Biochemist: How does a nanobody grip a mostly helical surface where leucine, isoleucine and proline lie among charged side chains? It has to cover the greasy parts without leaving buried charges unpaired. Our target is 8-oxo-dGTP diphosphatase from Bacillota.

The target sequence: MKSSNKIVVALKGVIVNEGRVLIVQRAKEDKIGGGTWECVGGKIEFGEELESALLREIKEEVGLSVTVEKLLYATTFKTDPTRQVVILTYLCSSDSSNAILSKEHSSFKWATKEQLRLLLSPEIITDFEKNNVFSIEVLN

The starting nanobody: QLQLVESGGGLVQAGGSLRLSCTASGSTYRMGWFRQGPGKEREFVAYIYVETGNAYYADSVKGRFTISRDNAKNTLYLQMNSLKSEDTAVYYCAAAESYFAPGWVWGKGTRVTVSS

In silico complex, binder last:
């Protein structure tokens, strides 16, 4: 018997200010990935344009108004046998480093390239290496 | 319970070489070296993907350090050449057990002291 399969689209921003990337830590009590570090972003809502959705998520999560510069990469994986996530990761720039966290995250950090390799969840680091994110000019 | 055991640390003169080893007790998909110098935060040195052999280095060690792995022995190496006083640190072996592991698993560390 076929189950109802679902694909969701999430958008993430590699938000750069003065050579550092904003990363956020999931609340420790979160059932999925509590305490892990990730880029800012979230799921697209039906009817949204991609960049508008990313701007909305960034404003909601960290209170920043950013410029979306370009798509860095897309990746996909299953979170369970019937659910697939597609992630679109964009380069973003911010003139301000004054982040204000939502309740969904416990901490933030403006991380150097080497701090990203220490702190980010292993799958994000792997995707960054695979897609040459650490090599982009604004981080070097 | 993945366990990582480092060895090979010691005292070495500037310009010298040292080879660190780390043996893992189980499966890994990514292994690496981090270090913490006196009064500093822990920082990335190098890591390698077990299946592909692709290796990545911090800018400060590129060209001087080489990471490698003996898959049969489940052992990670760090060959450190042209050592400088700023390389003085406790060196930690680290591993991610899978693509979706929640973070790094850490060894206890091995001390490297580079004398002038």
């Amino acid at each position: 018997m076929k189950s109802s399969n679902k694909i969701v689209v999430a958008l993430k921003g590699v938000i750069v200010n003065e050579g550092r990337v904003l990363i956020v830590q999931r609340a420790k009590e979160d059932k999925i990935g509590g305490g892990t570090w990730e880029c800012v972003g979230g799921k697209i809502e039906f009817g949204e344009e991609l960049e508008s959705a990313l701007l909305r998520e960034i404003k909601e999560e960290v209170g920043l108004s950013v410029t979306v510069e370009k798509l860095l990469y897309a990746t996909t994986f299953k979170t369970d046998p019937t659910r697939q996530v597609v992630i679109l990761t964009y380069l973003c720039s911010s003139d301000s480093s004054n982040a204000i966290l939502s309740k969904e995250h416990s901490s933030f950090k403006w991380a150097t390239k080497e701090q990203l390799r220490l702190l980010l969840s292993p799958e994000i680091i792997t995707d960054f290496e695979k897609n040459n994110v650490f090599s982009i000019e604004v981080l070097n | 319970q993945l366990q990582l055991v480092e060895s090979g640390g010691g005292l070495v003169q500037a310009g010298g070489s040292l080879r660190l080893s780390c043996t893992a007790s189980g499966s890994t998909y990514r292994m690496g070296w981090f270090r913490q110098g006196p009064g500093k935060e822990r920082e990335f040195v190098a890591y390698i993907y077990v299946e592909t052999g692709n290796a990545y280095y911090a800018d400060s060690v590129k060209g001087r350090f080489t990471i490698s792995r003996d898959n049969a022995k489940n052992t990670l190496y760090l060959q450190m050449n042209s050592l400088k006083s700023e390389d003085t640190a406790v060196y930690y072996c680290a591993a991610a057990e899978s693509y979706f592991a929640p973070g790094w698993v850490w060894g206890k560390g091995t001390r490297v002291t580079v004398s002038s």

Structural biologist: Every structure and every effect on binding here is computed, not measured. Numbering runs sequentially along each chain and follows no antibody scheme.

Biochemist: What does A101I do? The binder's Ala101 only grazes target Pro122 and Glu123.

Structural biologist: It brings a large predicted loss. The candidate has no reliable pose, so I can only suggest that branched isoleucine is too bulky for this part of the loop.

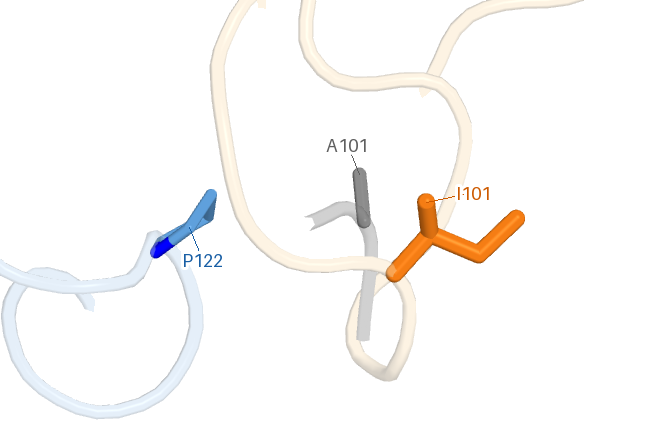
A101I near target Pro122, with the old side chain gray, the new one orange and the target blue. Dashes in these pictures mark polar contacts in a single prediction; the text goes by what most predictions agree on, which may be fewer bonds.

Biochemist: And Y29M with S98D? Binder Tyr29 brushes target Thr126, while Ser98 has no steady partner.

Structural biologist: The predicted loss is large, and the binder cannot be placed with confidence. Removing the ring or adding a carboxylate near an acidic stretch of the target might hurt, but I cannot separate the two.

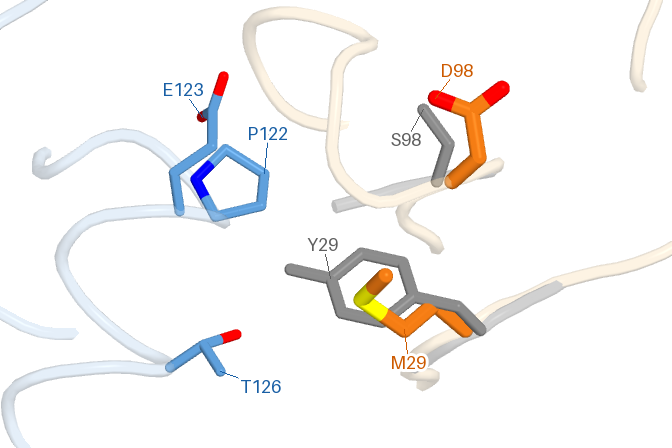
Y29M and S98D, with target Pro122, Glu123 and Thr126.

Biochemist: What about A96V with G103Y? Binder Ala96 rests against target Pro122, which Gly103 just reaches.

Structural biologist: This pair gives a large predicted loss, with no dependable pose. Both substitutions add bulk around that proline, so crowding by either is plausible.

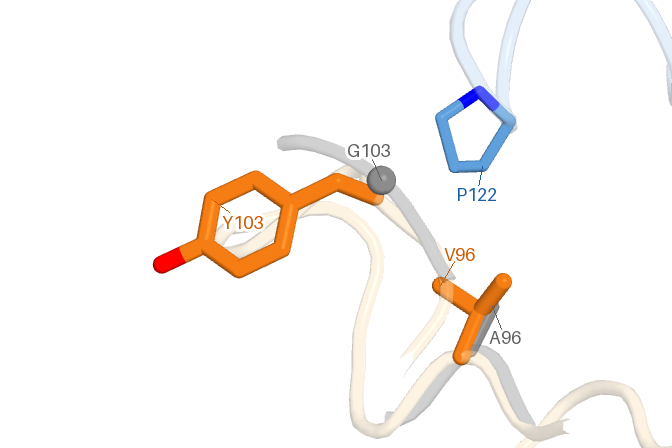
A96V and G103Y near target Pro122, with the candidate laid onto the earlier pose.

Biochemist: Suppose Y29L comes with P102L. Binder Tyr29 skims target Thr126, and Pro102 skims target Thr36 and Pro122.

Structural biologist: Again there is a large predicted loss, so the starting sequence remains the working design. No trustworthy pose emerges. Both candidates lacking Tyr29 fare badly, which hints that its ring matters, though neither changes it alone.

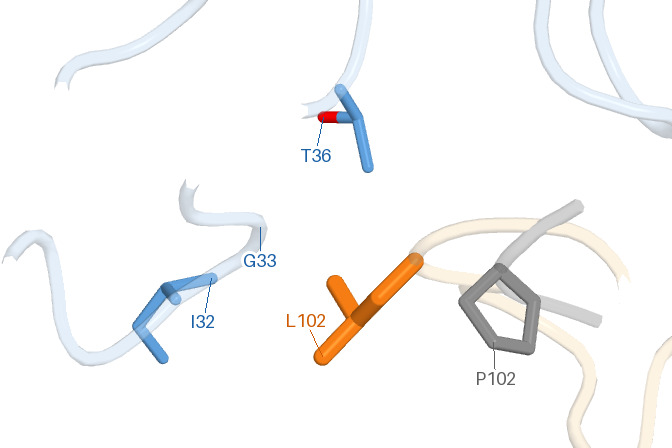
P102L, with target Ile32, Gly33 and Thr36.

Biochemist: How does R30P fare? Binder Arg30 hydrogen-bonds to the backbone of target Pro122 and lies against that residue and Ile125.

Structural biologist: It yields a large predicted gain and becomes the working design. Pro30 makes no steady target contact. Elsewhere, binder Arg42 meets target Leu118 and binder Trp104 meets target Pro122, while binder Tyr99 stops packing against target Glu123. Perhaps holding a long, charged arginine against a nonpolar patch costs more than its hydrogen bond repays.

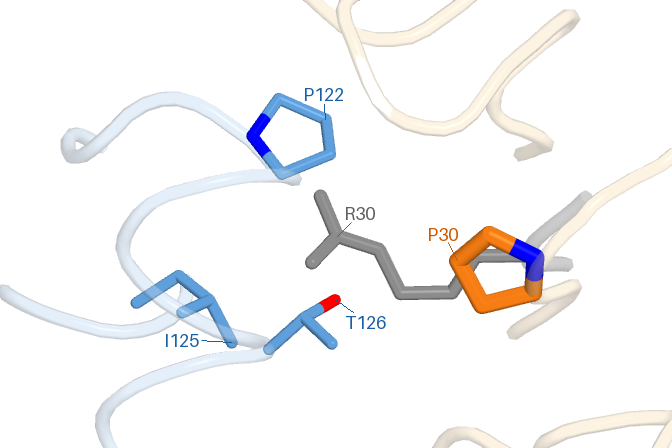
R30P, with target Pro122, Ile125 and Thr126.

Biochemist: What happens with Y56H and Y99R together? Binder Tyr56 leans on target Glu129, and Tyr99 touches target Thr126 and hydrogen-bonds to Asp127.

Structural biologist: The result is a predicted gain, and both carry forward. His56 keeps the contact with Glu129 and adds a hydrogen bond to it. Arg99 still touches Thr126 and forms a salt bridge with Asp127. Both seem suited to these target carboxylates, so neither gets sole credit.

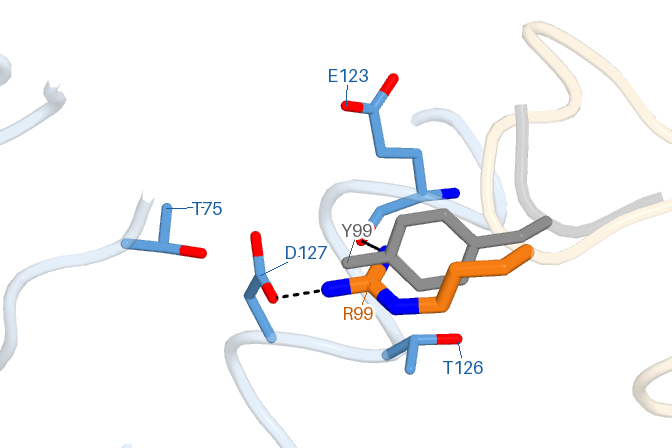
Y99R, with target Thr75, Glu123, Thr126 and Asp127.

Biochemist: And H56K with G103M? Binder His56 has that hydrogen bond to target Glu129, and Gly103 grazes target Pro122.

Structural biologist: That is a predicted loss, so the working design stands. Lys56 touches Glu129 without a hydrogen bond or salt bridge, and Met103 only brushes target Thr36 and Pro122. The salt bridge from binder Asp59 to target Lys113 also disappears. The missing polar links may explain it, though either substitution could be responsible.

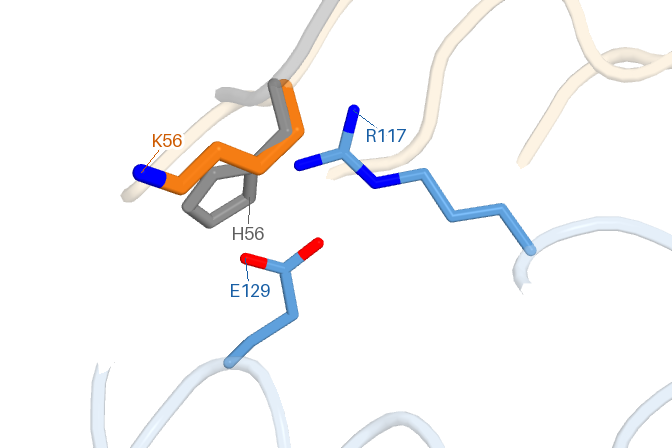
H56K, with target Arg117 and Glu129.

Biochemist: What about P30L, given that binder Pro30 has no steady contact with the target?

Structural biologist: A predicted gain puts Leu30 into the working design. It has no steady contact either, but other residues adjust. Binder Tyr29 hydrogen-bonds to target Thr126, and binder Arg99 trades its Thr126 contact for packing and a backbone-to-backbone hydrogen bond with target Glu123. Binder Ala101 loses its own backbone bond to Glu123, and binder Trp104 leaves target Pro122. I infer an indirect effect on how the loops settle.

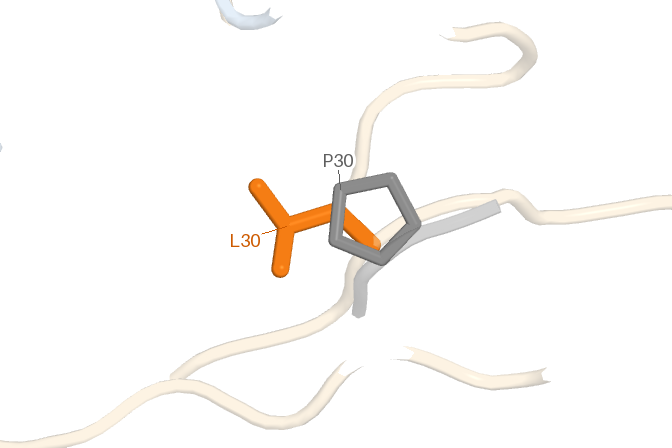
P30L, with no target residue near enough to draw.

Biochemist: How about Y47L? Binder Tyr47 lies against target Arg117, Ile125 and Glu129, and hydrogen-bonds to both charged residues.

Structural biologist: The candidate shows a large predicted loss. Leu47 scarcely reaches target Ile125 and Thr126, and binder Trp104 loses its hydrogen bond to the backbone of target Leu118. Tyrosine apparently serves this mixed patch twice, with a ring for the nonpolar surface and a hydroxyl for the charges. Leucine has neither the reach nor the hydroxyl.

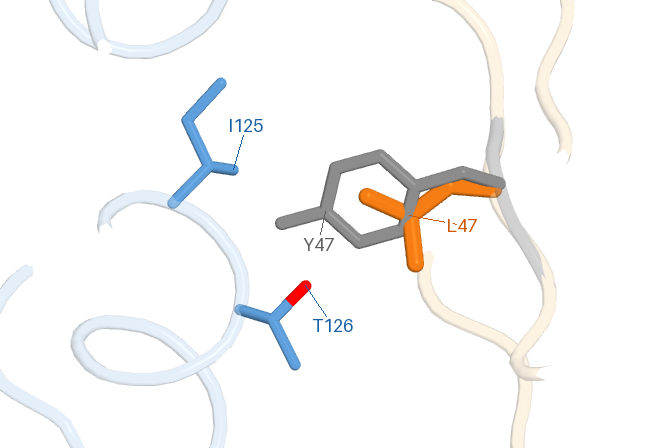
Y47L near target Ile125 and Thr126, with the old binder laid onto the new pose.

Biochemist: What does P102L do alone? Binder Pro102 lightly touches target Thr36, Ser121 and Pro122.

Structural biologist: Predicted binding is about unchanged, and proline stays. Leu102 grazes the same residues plus target Gly33 and Glu123. Binder Tyr29 now packs against target Thr126 instead of hydrogen-bonding, and binder Tyr49 meets target Glu129. Binder Arg99 swaps its packing and backbone pairing with Glu123 for another hydrogen bond to that backbone. These trades may cancel. That casts suspicion on Y29L in the earlier pair, although the surrounding sequence differs.

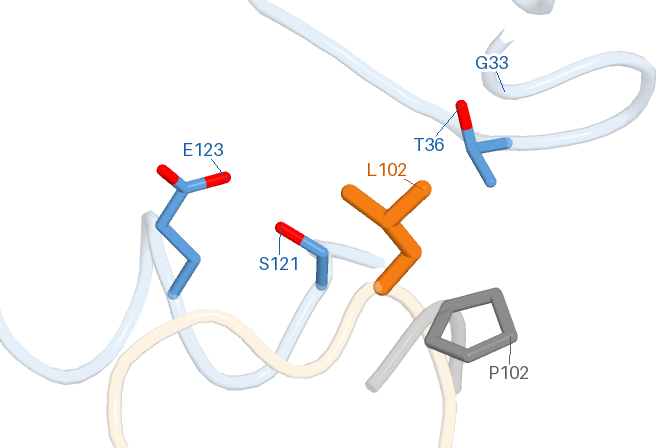
P102L, with target Gly33, Thr36, Ser121 and Glu123.

Biochemist: And G103F, where binder Gly103 just reaches target Pro122?

Structural biologist: There is no clear predicted gain or loss, so glycine remains. Phe103 settles against target Gly35 and Thr36, while binder Tyr29, Tyr49 and Arg99 rearrange as they do with P102L. There seems to be room for a ring, but the added contact brings no net benefit.

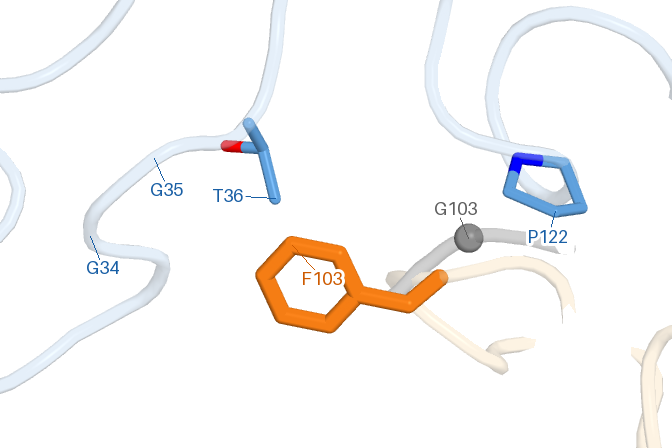
G103F, with target Gly34, Gly35, Thr36 and Pro122.

Biochemist: What follows from Y49L? Binder Tyr49 rests on target Thr126 and hydrogen-bonds to it.

Structural biologist: A predicted loss follows, and tyrosine stays. The pose shifts, with Leu49 against target Glu129 and Lys130. Binder Leu30 reaches target Pro122 and Ile125, and binder Glu51 forms a salt bridge with Lys130. However, the binder loses Tyr29's hydrogen bond, Asp59's salt bridge and Arg99's backbone pairing. Tyr49 probably helps hold an alignment that the new contacts cannot make up for.

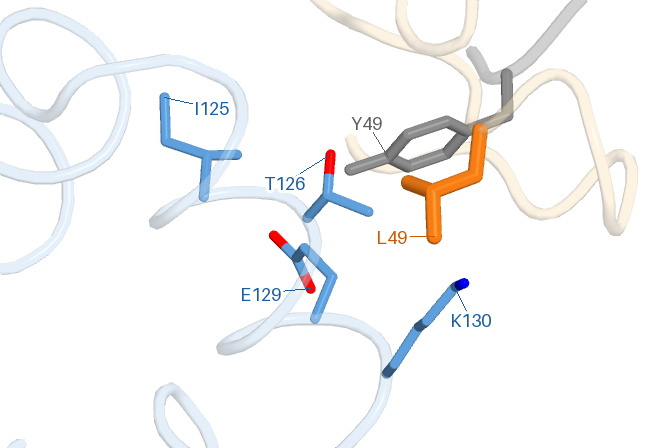
Y49L, with target Ile125, Thr126, Glu129 and Lys130.

Biochemist: What about S98G? Binder Ser98 now brushes target Pro122.

Structural biologist: The prediction stays about level, and the substitution is not kept. Gly98 has no steady target contact, suggesting that the serine side chain contributes little.

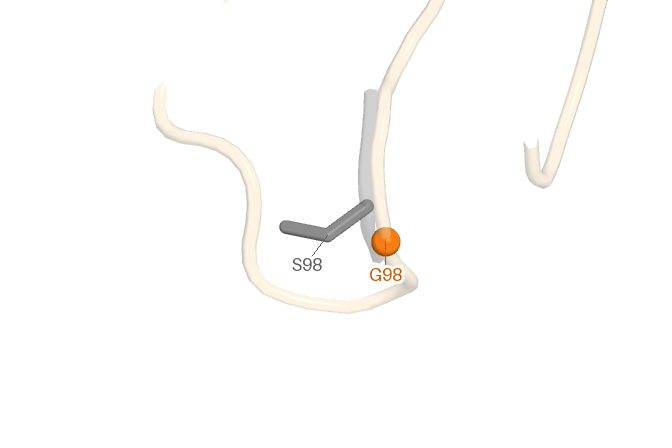
S98G, with no target residue close enough to show.

Biochemist: How does Y47K fare? It replaces the binder tyrosine that spans target Arg117, Ile125 and Glu129.

Structural biologist: It causes a large predicted loss, with no reliable pose to inspect. Lysine could in principle pair with the glutamate, but it lacks the ring and would bring positive charge near the arginine. As with leucine, losing tyrosine's combined packing and hydrogen bonding is the likely cost.

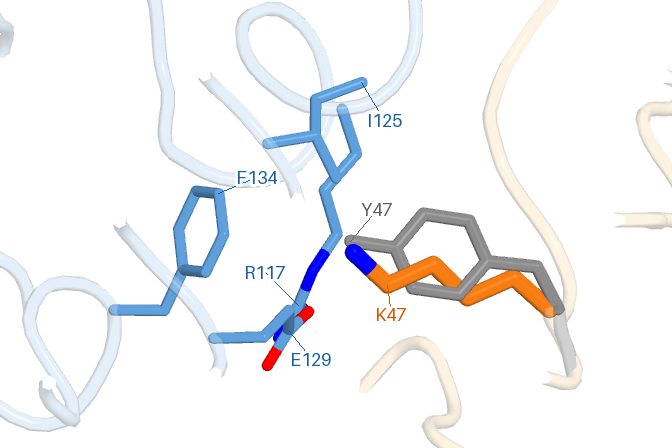
Y47K laid onto the earlier pose, with target Arg117, Ile125, Glu129 and Phe134.

Biochemist: And Y47L with R99K? Binder Tyr47 has those same partners, while Arg99 packs and pairs backbones with target Glu123, forms a salt bridge with Asp127 and sits near the like charge of Lys130.

Structural biologist: The predicted loss is large, and neither is kept. Leu47 only grazes the tyrosine's partners. Lys99 retains the Glu123 contacts and remains near Lys130, but lacks the salt bridge. Since Y47L alone already gives a large predicted loss, I cannot judge the lysine's share.

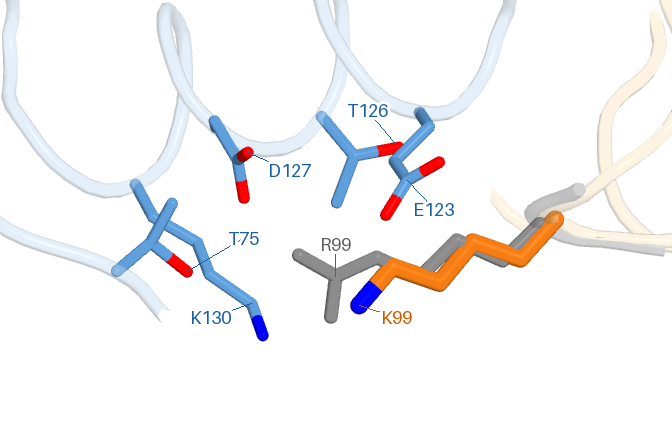
R99K, with target Thr75, Glu123, Thr126, Asp127 and Lys130.

Biochemist: What does W104Y do? Binder Trp104 hydrogen-bonds to the backbone of target Leu118.

Structural biologist: It is predicted to be roughly neutral, so tryptophan stays. Tyr104 bonds to the backbone of target Arg117 and lies against Leu118. Either aromatic hydrogen-bond donor seems able to serve.

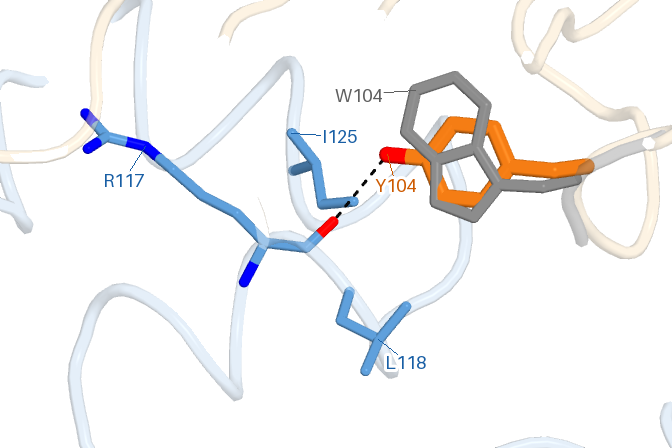
W104Y, with target Arg117, Leu118 and Ile125.

Biochemist: And P102Y, at the binder proline that skims target Thr36, Ser121 and Pro122?

Structural biologist: Predicted binding hardly moves, and the working design stands. Tyr102 rests against target Gly33, with the same rearrangement of binder Tyr29, Tyr49 and Arg99 that Leu102 brings. The position looks tolerant.

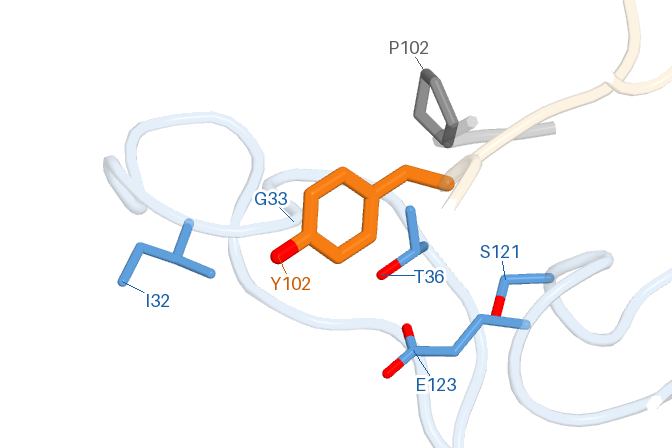
P102Y, with target Ile32, Gly33, Thr36, Ser121 and Glu123.

Biochemist: Which design comes out best overall?

Structural biologist: The one carrying R30L, Y56H and Y99R, which shows a large predicted gain over the start and a confidently modelled interface.

Its sequence: QLQLVESGGGLVQAGGSLRLSCTASGSTYLMGWFRQGPGKEREFVAYIYVETGNAHYADSVKGRFTISRDNAKNTLYLQMNSLKSEDTAVYYCAAAESRFAPGWVWGKGTRVTVSS

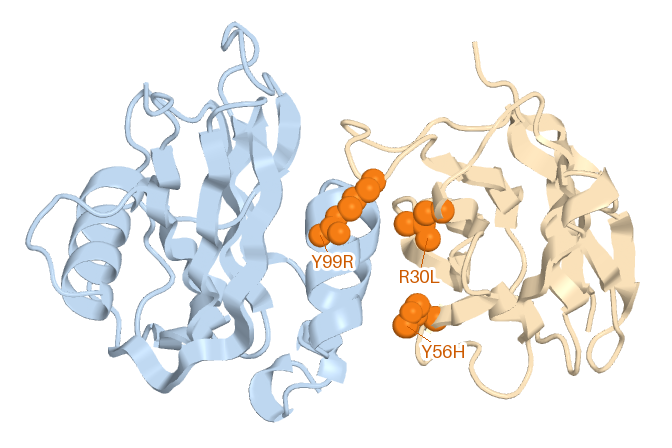
The whole final complex, with the target pale blue, the binder pale orange and the side chains changed by R30L, Y56H and Y99R as orange spheres.

Biochemist: So what does this target want from a binder?

Structural biologist: The predictions favor side chains that both pack and hydrogen-bond along its helices. The clearest case is binder Tyr47 across target Arg117, Ile125 and Glu129, followed by binder Tyr49 at target Thr126, with weaker evidence for binder Tyr29 there. As a pair, binder His56 and Arg99 are favored opposite target Glu129 and Asp127.

In the modelled complex, binder Phe34 and Trp106 cover target Leu118, binder Phe44 lies on target Glu114 and Arg117, and binder Asp59 pairs with target Lys113, though no candidate varies them. Binder position 104 accepts tryptophan or tyrosine, and position 30 does best with leucine, then proline, then arginine.

The predictions argue against replacing the binder's Tyr47 with leucine or lysine, or its Tyr49 with leucine. They also discourage bulk at its Ala101 and, less certainly, Ala96. Larger side chains at binder position 102 or 103 alone add contacts without a predicted gain, so well-matched chemistry appears to matter more here than extra surface.